The target is the UPF0311 protein ASG30_05040 from Pseudomonadota, or possibly one domain of it: MIQTRPLFEVRFSVPEIVDVGDTPAGRRRVATVAGGTFEGERLGGEVLGSAGGDWMLARPDGVLVLDVRLQLRTREGELIHMAYRGLRHGPADVMARLAAGEAVDPASYYFRIVPTFETGAPRLQWLHRIIAIGTGRREAGGPIYQIHEVL

The starting design is a 93-residue minibinder: SQAAVAQAIFNLFLGAFADLLFEREMGNGKLSEEIVARHMAQAEGLRRLVEYAHKKGLITDKSAREFMHKYRMVKKGLLKAEVEAKARRRAAQ

Backbone model:
């Protein structure tokens, strides 16, 4: 049985979208990250409002493919590059309810990411030696991810 | 076969739902009048496709009912978003 423990929650806003449009692989949209926060037991701080983005691909089969880069700064001033890929999809009835603007239980759909971390901060070098996974959800204001360390 | 046609229509609905959900996320729960109008037209196209496929016997009665239920659910959400978008425009005047 794979065991995990919380690493941090991260949330950020994506107010500006470049809609590239339809491609053979799906619809490409690129979102600019405008800032946010992250908070956990061992580290926390802000998501920087620059040098971040989400290169999203909406596949024809209804799967949203996420490809994200975030720059994080801890309250101690330490910089972290966070990169992740992910998938979001779910049963048609659940996706219809979300599309209609209804709130749904996040456990009723698939929203998973696999992040990696890079940092020069001496205190945080252990981030290079872990595997992490995350779940996402939608709230007003943008995406929210719960990130867990695989033990 | 009826199953193959139903699967193709199902994928079109999944794509439409994913696209509309994306728009809601990017707008922080708000949809502009332009986005609502675009998605209304898309939903109407899907409704017409379902009705055509059902009339021609290309999908079962059960599939048609399921697709129409999904259409009505999304249409209701879009109509609500339309009212909200018009209210925001009026408030800005």

The site includes an alanine-rich target helix, running from Ala92 to Ala100, and neighbouring strands bearing Ile17, Met56, Arg27, Arg29, Arg88 and Arg138. The binder's first helix lies across both regions, while its third meets the target helix. Every structure and outcome here is computed rather than measured, with binding judged from predicted interfaces.

## Step 1: L21T

If we swap in L21T, is the binder predicted to hold the target any differently? Not really. In the first helix, Leu21 rests against target Arg88, Leu98 and Arg138. Threonine keeps Leu98 and hydrogen-bonds to the backbone of target Ala99, which may offset the lost packing. The start remains the running best.

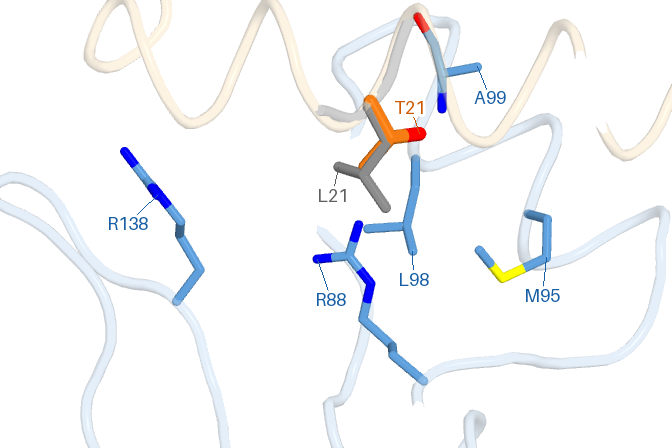
L21T, with the old side chain in gray, the new in orange, and target Arg88, Leu98, Ala99 and Arg138 in blue. Only one of the repeated predictions is pictured each time, with dashes for its possible hydrogen bonds; a bond that most other predictions lack is treated as absent in the text.

## Step 2: G77W

Does G77W leave predicted binding intact? No, it impairs it severely. Gly77, in the third helix, only grazes target Ala100, and the tryptophan variant cannot be placed reliably. There may be no room for so large a ring, and glycine stays.

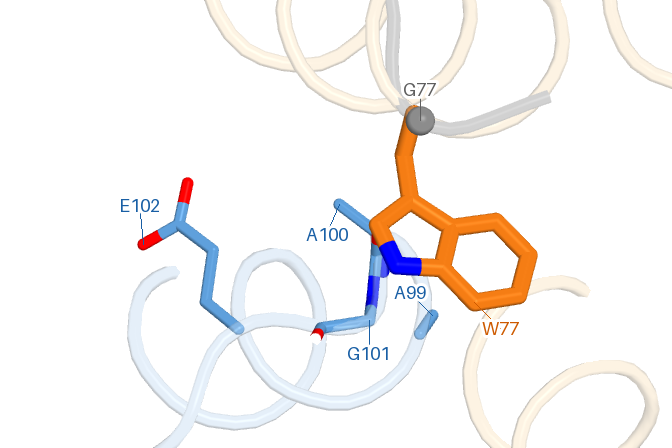
G77W overlaid on the earlier design's pose, beside target Ala99, Ala100, Gly101 and Glu102.

## Step 3: L14F

What does L14F do to predicted affinity? It lowers it. Leu14, in the first helix, touches target Ala92. With phenylalanine the binding arrangement is uncertain, so we have no contacts to explain the loss, and we keep leucine.

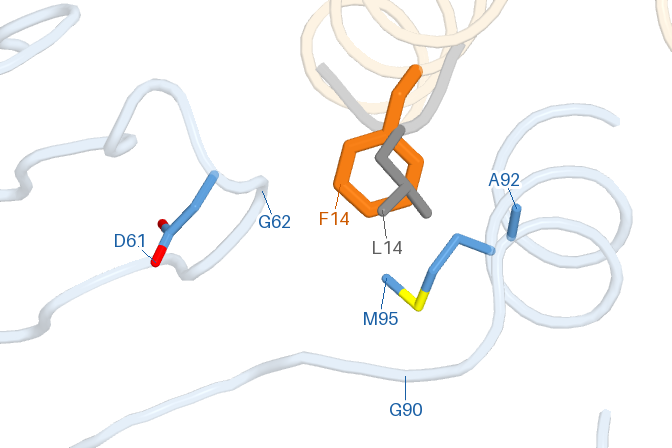
L14F near target Gly62, Gly90, Ala92 and Met95.

## Step 4: M73I

With M73I swapped in, does the modelled grip change? Yes, it tightens. Both side chains reach from the third helix to target Ala96 and Arg97. Elsewhere, binder Leu14 gains target Gly62, and binder Leu21 gains target Ala99. Perhaps the less flexible isoleucine seats the helices better. This variant becomes the running best.

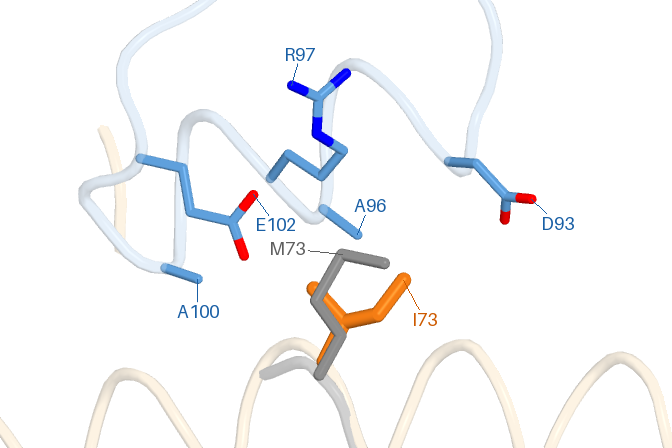
M73I beside target Asp93, Ala96 and Arg97.

## Step 5: L20D

Is binding expected to survive L20D unharmed? No, it suffers badly. Leu20, in the first helix, covers target Ala99, whereas the aspartate variant finds no dependable placement. A charge probably pays heavily for shedding water beside a methyl group. Leucine stays.

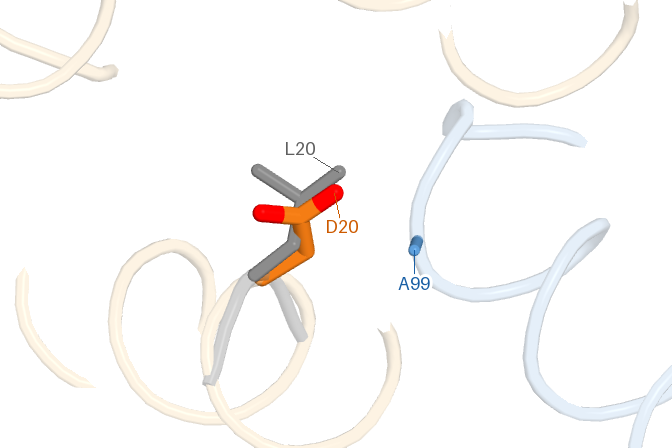
L20D beside target Ala99.

## Step 6: L14Y and L21I

What do L14Y and L21I together do to computed affinity? Nothing meaningful. Binder Tyr14 keeps leucine's contacts with target Gly62 and Ala92, adds Met95 and hydrogen-bonds to the Gly90 backbone. Binder Ile21 keeps target Leu98 and Ala99 but trades Arg88 for Met95. The pair is not carried forward.

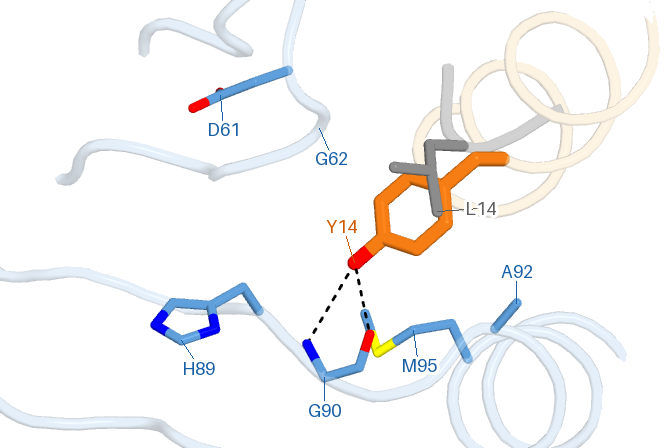
L14Y, one of the paired replacements, near target Gly62, Gly90, Ala92 and Met95.

## Step 7: L14Y

If we swap in L14Y alone, is the predicted hold any different? No, it is much as before. Binder Tyr14 again adds target Met95 and the bond to Gly90. Its hydroxyl may compensate for the cost of fitting a ring here, although phenylalanine was tried in an earlier design. Comparison with step 6 also suggests that L21I did little there. The running best stands.

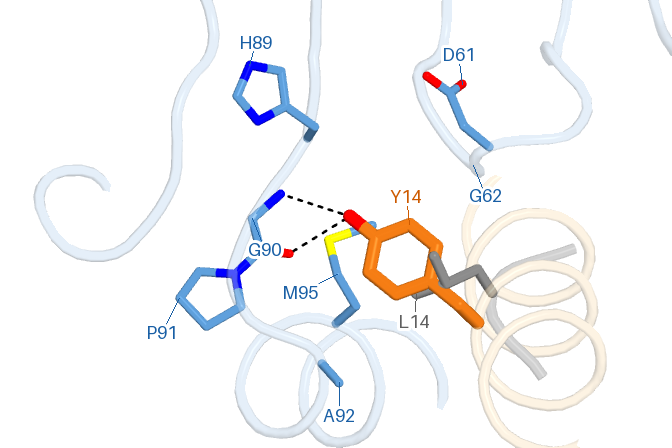
L14Y among target Gly62, His89, Gly90, Ala92 and Met95.

## Step 8: N28G

Does N28G leave modelled binding intact? Yes, essentially untouched. In the running best, the loop residue Asn28 merely brushes target Ala140, Gly141 and Gly142, and glycine still skims Ala140. The side chain seems to contribute little, but removing it offers no gain, so it stays.

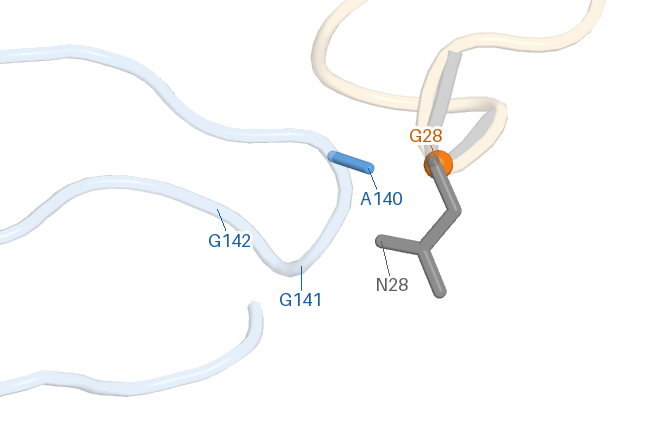
N28G beside target Ala140, Gly141 and Gly142.

## Step 9: A18D and L21I

What do A18D and L21I do to predicted affinity? They raise it greatly. In the first helix, Ala18 has no steady partner, but Asp18 forms a salt bridge with target Arg88. Binder Ile21 keeps target Leu98 and Ala99 while releasing Arg88. Binder Glu25 also gives up its bridge to that arginine, and binder Asp19 gains one to target Arg27, despite nearing the target's own Asp19.

Since L21I looked neutral earlier, the new charge pair at Asp18 is the likelier cause, though A18D is never tried alone and the two may cooperate. Both enter the running best.

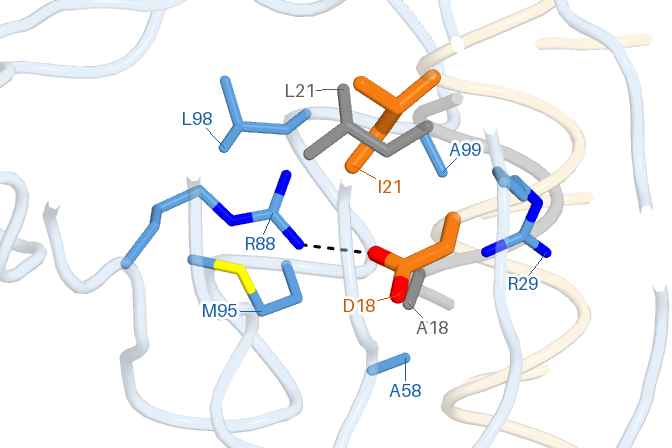
A18D and L21I with target Arg29, Arg88, Leu98 and Ala99.

## Step 10: D18N and I21T

If we bring in D18N and I21T, does the computed hold change? Yes, it loosens greatly. Binder Asn18 hydrogen-bonds to the backbone of target Gly62 instead of bridging to Arg88, which pairs with binder Glu25 again. Binder Thr21 keeps target Leu98 and exchanges packing against Ala99 for a bond to its backbone. Threonine was tolerated in step 1, so we suspect the missing charge, without proof. Neither replacement is kept.

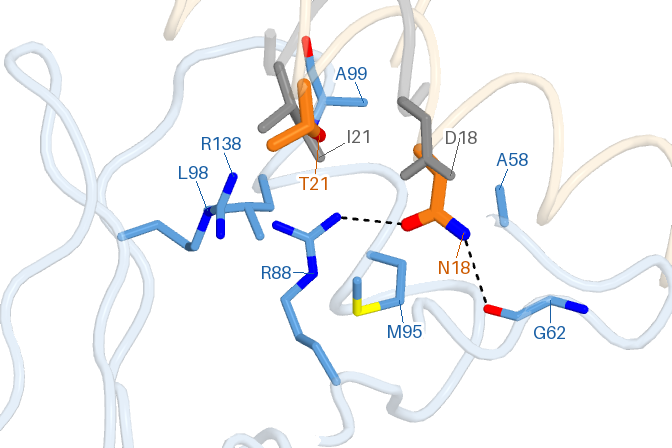
D18N and I21T with target Gly62, Arg88, Leu98 and Ala99.

## Step 11: I73Q

Does I73Q preserve predicted binding? No, it weakens it. Binder Ile73 meets target Ala96 and Arg97, while glutamine meets only Ala96. Nearby, binder Lys70 loses its salt bridge to target Asp93, and binder Val74 leaves Ala96. A flexible, polar side chain seems to anchor the third helix less well, so isoleucine stays.

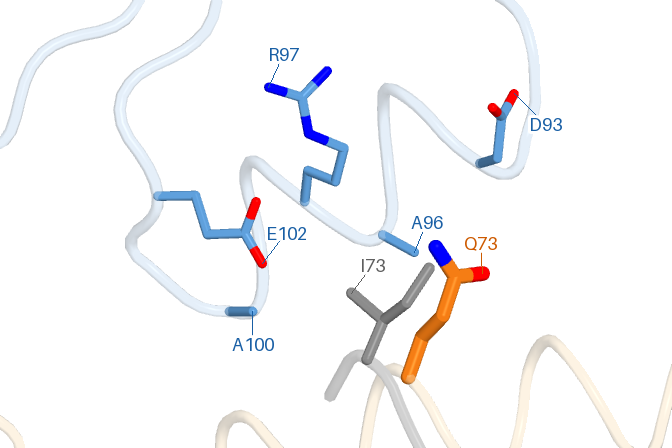
I73Q beside target Asp93, Ala96 and Arg97.

## Step 12: L20Y

What does L20Y do to modelled affinity? It lowers it sharply. Binder Leu20 and Tyr20 both lie against target Ala99, so the contacts do not explain the drop. A broad ring with a polar tip may simply fit less well. We keep leucine.

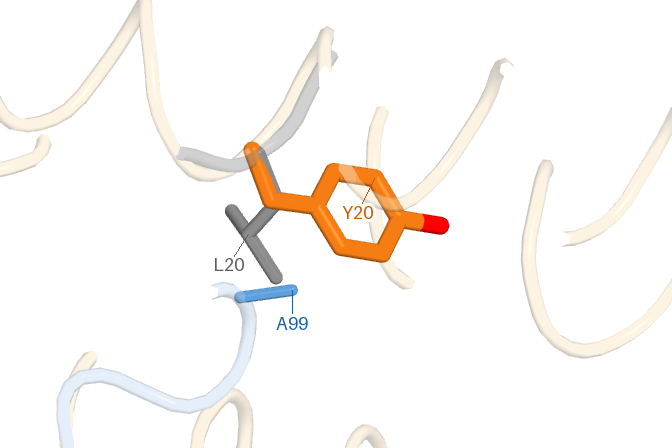
L20Y beside target Ala99.

## Step 13: I21K and V74L

With I21K and V74L in place, is the binder expected to hold on differently? Yes, far more weakly. Binder Ile21 had covered target Leu98 and Ala99, and Val74 in the third helix had touched target Ala96, but the variant has no trustworthy placement. Lysine would bring positive charge to a nonpolar patch near target arginines, though the larger Leu74 could also be responsible. Both are dropped.

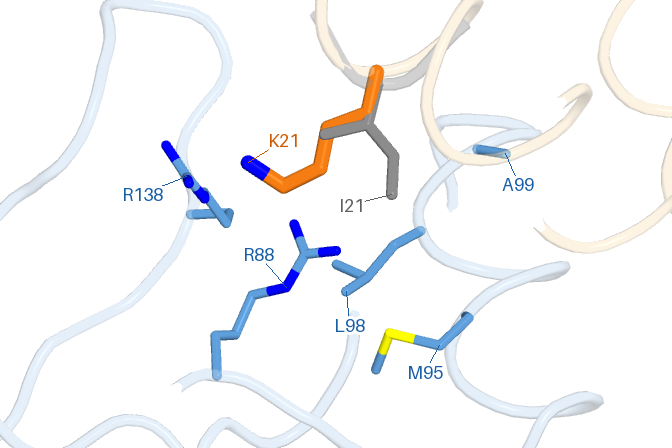
I21K overlaid on the earlier design's pose, near target Arg88, Leu98, Ala99 and Arg138.

## Step 14: M26F

Does M26F leave computed binding intact? No, it does heavy damage. At the end of the first helix, Met26 lies along target Pro15, Glu16 and Ile17, whereas phenylalanine reaches only Ile17. Binder Phe22 also loses Ile17, and binder Gly29 loses its backbone hydrogen bond with target Ala140. A flexible chain probably follows this surface better than a rigid ring. Methionine stays.

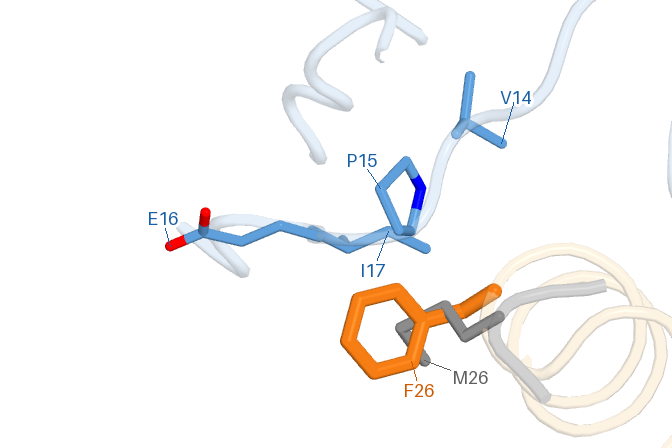
M26F beside target Val14, Pro15, Glu16 and Ile17.

## Step 15: F17Y

What happens to predicted affinity with F17Y? It falls steeply. Either ring reaches from the first helix to target Met95, Ala96 and Ala99, although binder Val74 now loses Ala96. That small change hardly explains the result. The added hydroxyl may be buried without a partner, and we retain phenylalanine.

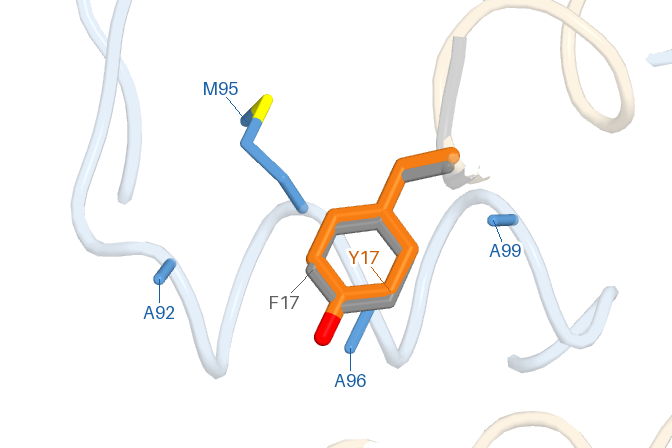
F17Y with target Ala92, Met95, Ala96 and Ala99.

## Step 16: L20A

If we swap in L20A, does the modelled grip differ? Yes, it slackens. Binder Ala20 still touches target Ala99, but binder Arg24, Glu25 and Val74 lose their packing against target Ala100, Arg138 and Ala96, respectively. Alongside aspartate and tyrosine, this suggests that the position needs both leucine's size and its nonpolar character. The running best is unchanged.

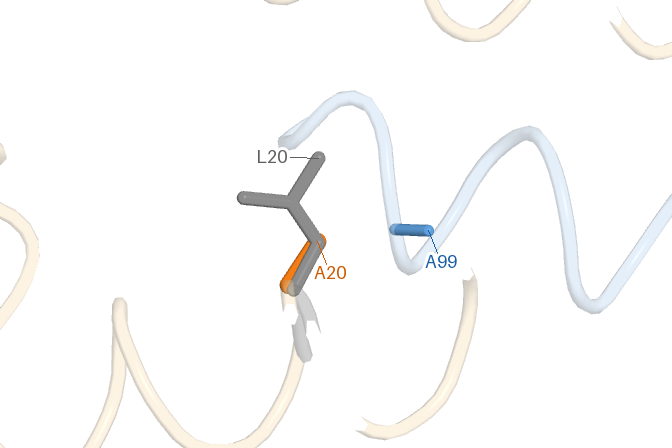
L20A beside target Ala99.

## Step 17: K70L

Does K70L leave predicted binding intact? Yes, and it improves it. In the third helix, Lys70 touches target Ala92 and forms a salt bridge with Asp93, while leucine simply nestles against both. Binder Asn11 gains a hydrogen bond to the backbone of target Pro60, and binder Phe22 loses target Leu64. Salt bridges exposed to water are often worth little, so nonpolar packing may be the better bargain here. Leu70 joins the running best.

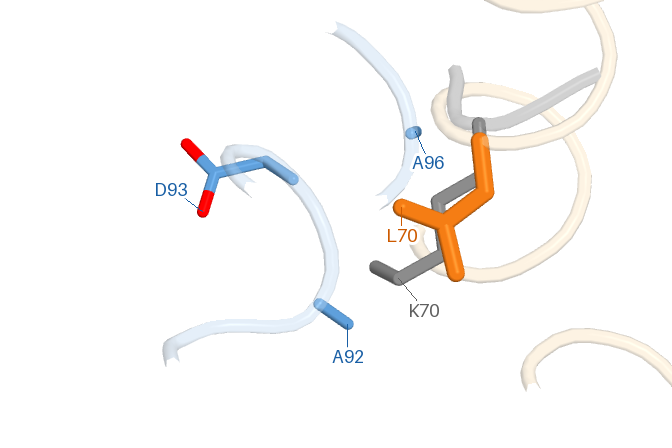
K70L beside target Ala92, Asp93 and Ala96.

## Step 18: L70I

What does L70I do to expected affinity? Nothing of note. Binder Ile70 keeps target Ala92 and Asp93 and adds Ala96. Binder Leu14 also reaches target Met95, and the backbone of binder Gly15 hydrogen-bonds to target Arg29. These extra contacts bring no clear benefit, so leucine stays.

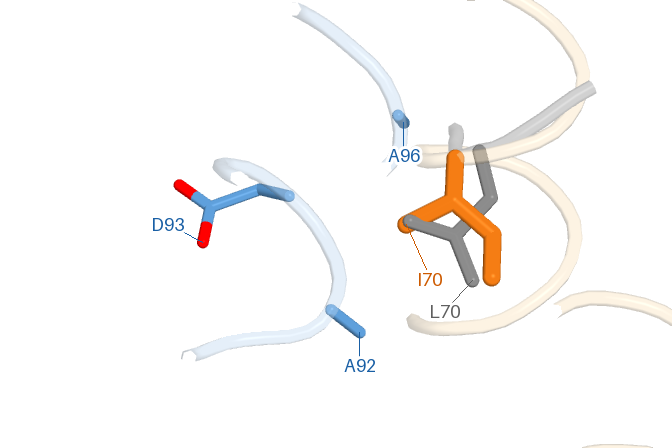
L70I beside target Ala92, Asp93 and Ala96.

## What this target wants

The best design overall carries A18D, L21I, K70L and M73I, and is predicted to bind far better than the start: SQAAVAQAIFNLFLGAFDDLIFEREMGNGKLSEEIVARHMAQAEGLRRLVEYAHKKGLITDKSAREFMHLYRIVKKGLLKAEVEAKARRRAAQ

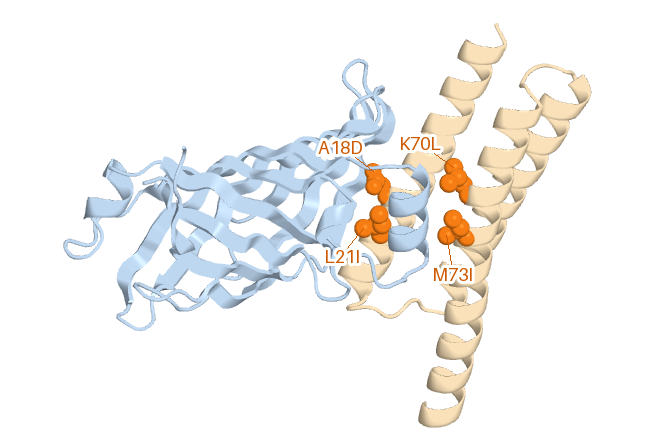
The final complex, with the target pale blue, the binder pale orange and the side chains that differ from the start as orange spheres.

The predictions favor closely fitted nonpolar side chains over the target helix: binder Phe17, Leu20 and Ile21, supported by Ile73 and either leucine or isoleucine at position 70. Toward the strands, they favor acidic residues facing the arginines, most notably binder Asp18 opposite target Arg88, with binder Asp19 bridging to Arg27 and Arg29 and binder Glu25 to Arg138. Binder Phe22 and a flexible Met26 cover the region around target Ile17.

On the binder, the predictions argue against tyrosine at 17 or 20, aspartate or alanine at 20, phenylalanine at 14 or 26, glutamine at 73 and tryptophan at 77. Less certainly, because those replacements came in pairs, they also disfavor removing the charge at 18 or adding a positive one at 21. Throughout, they reward matching shape and charge more than simply adding contacts.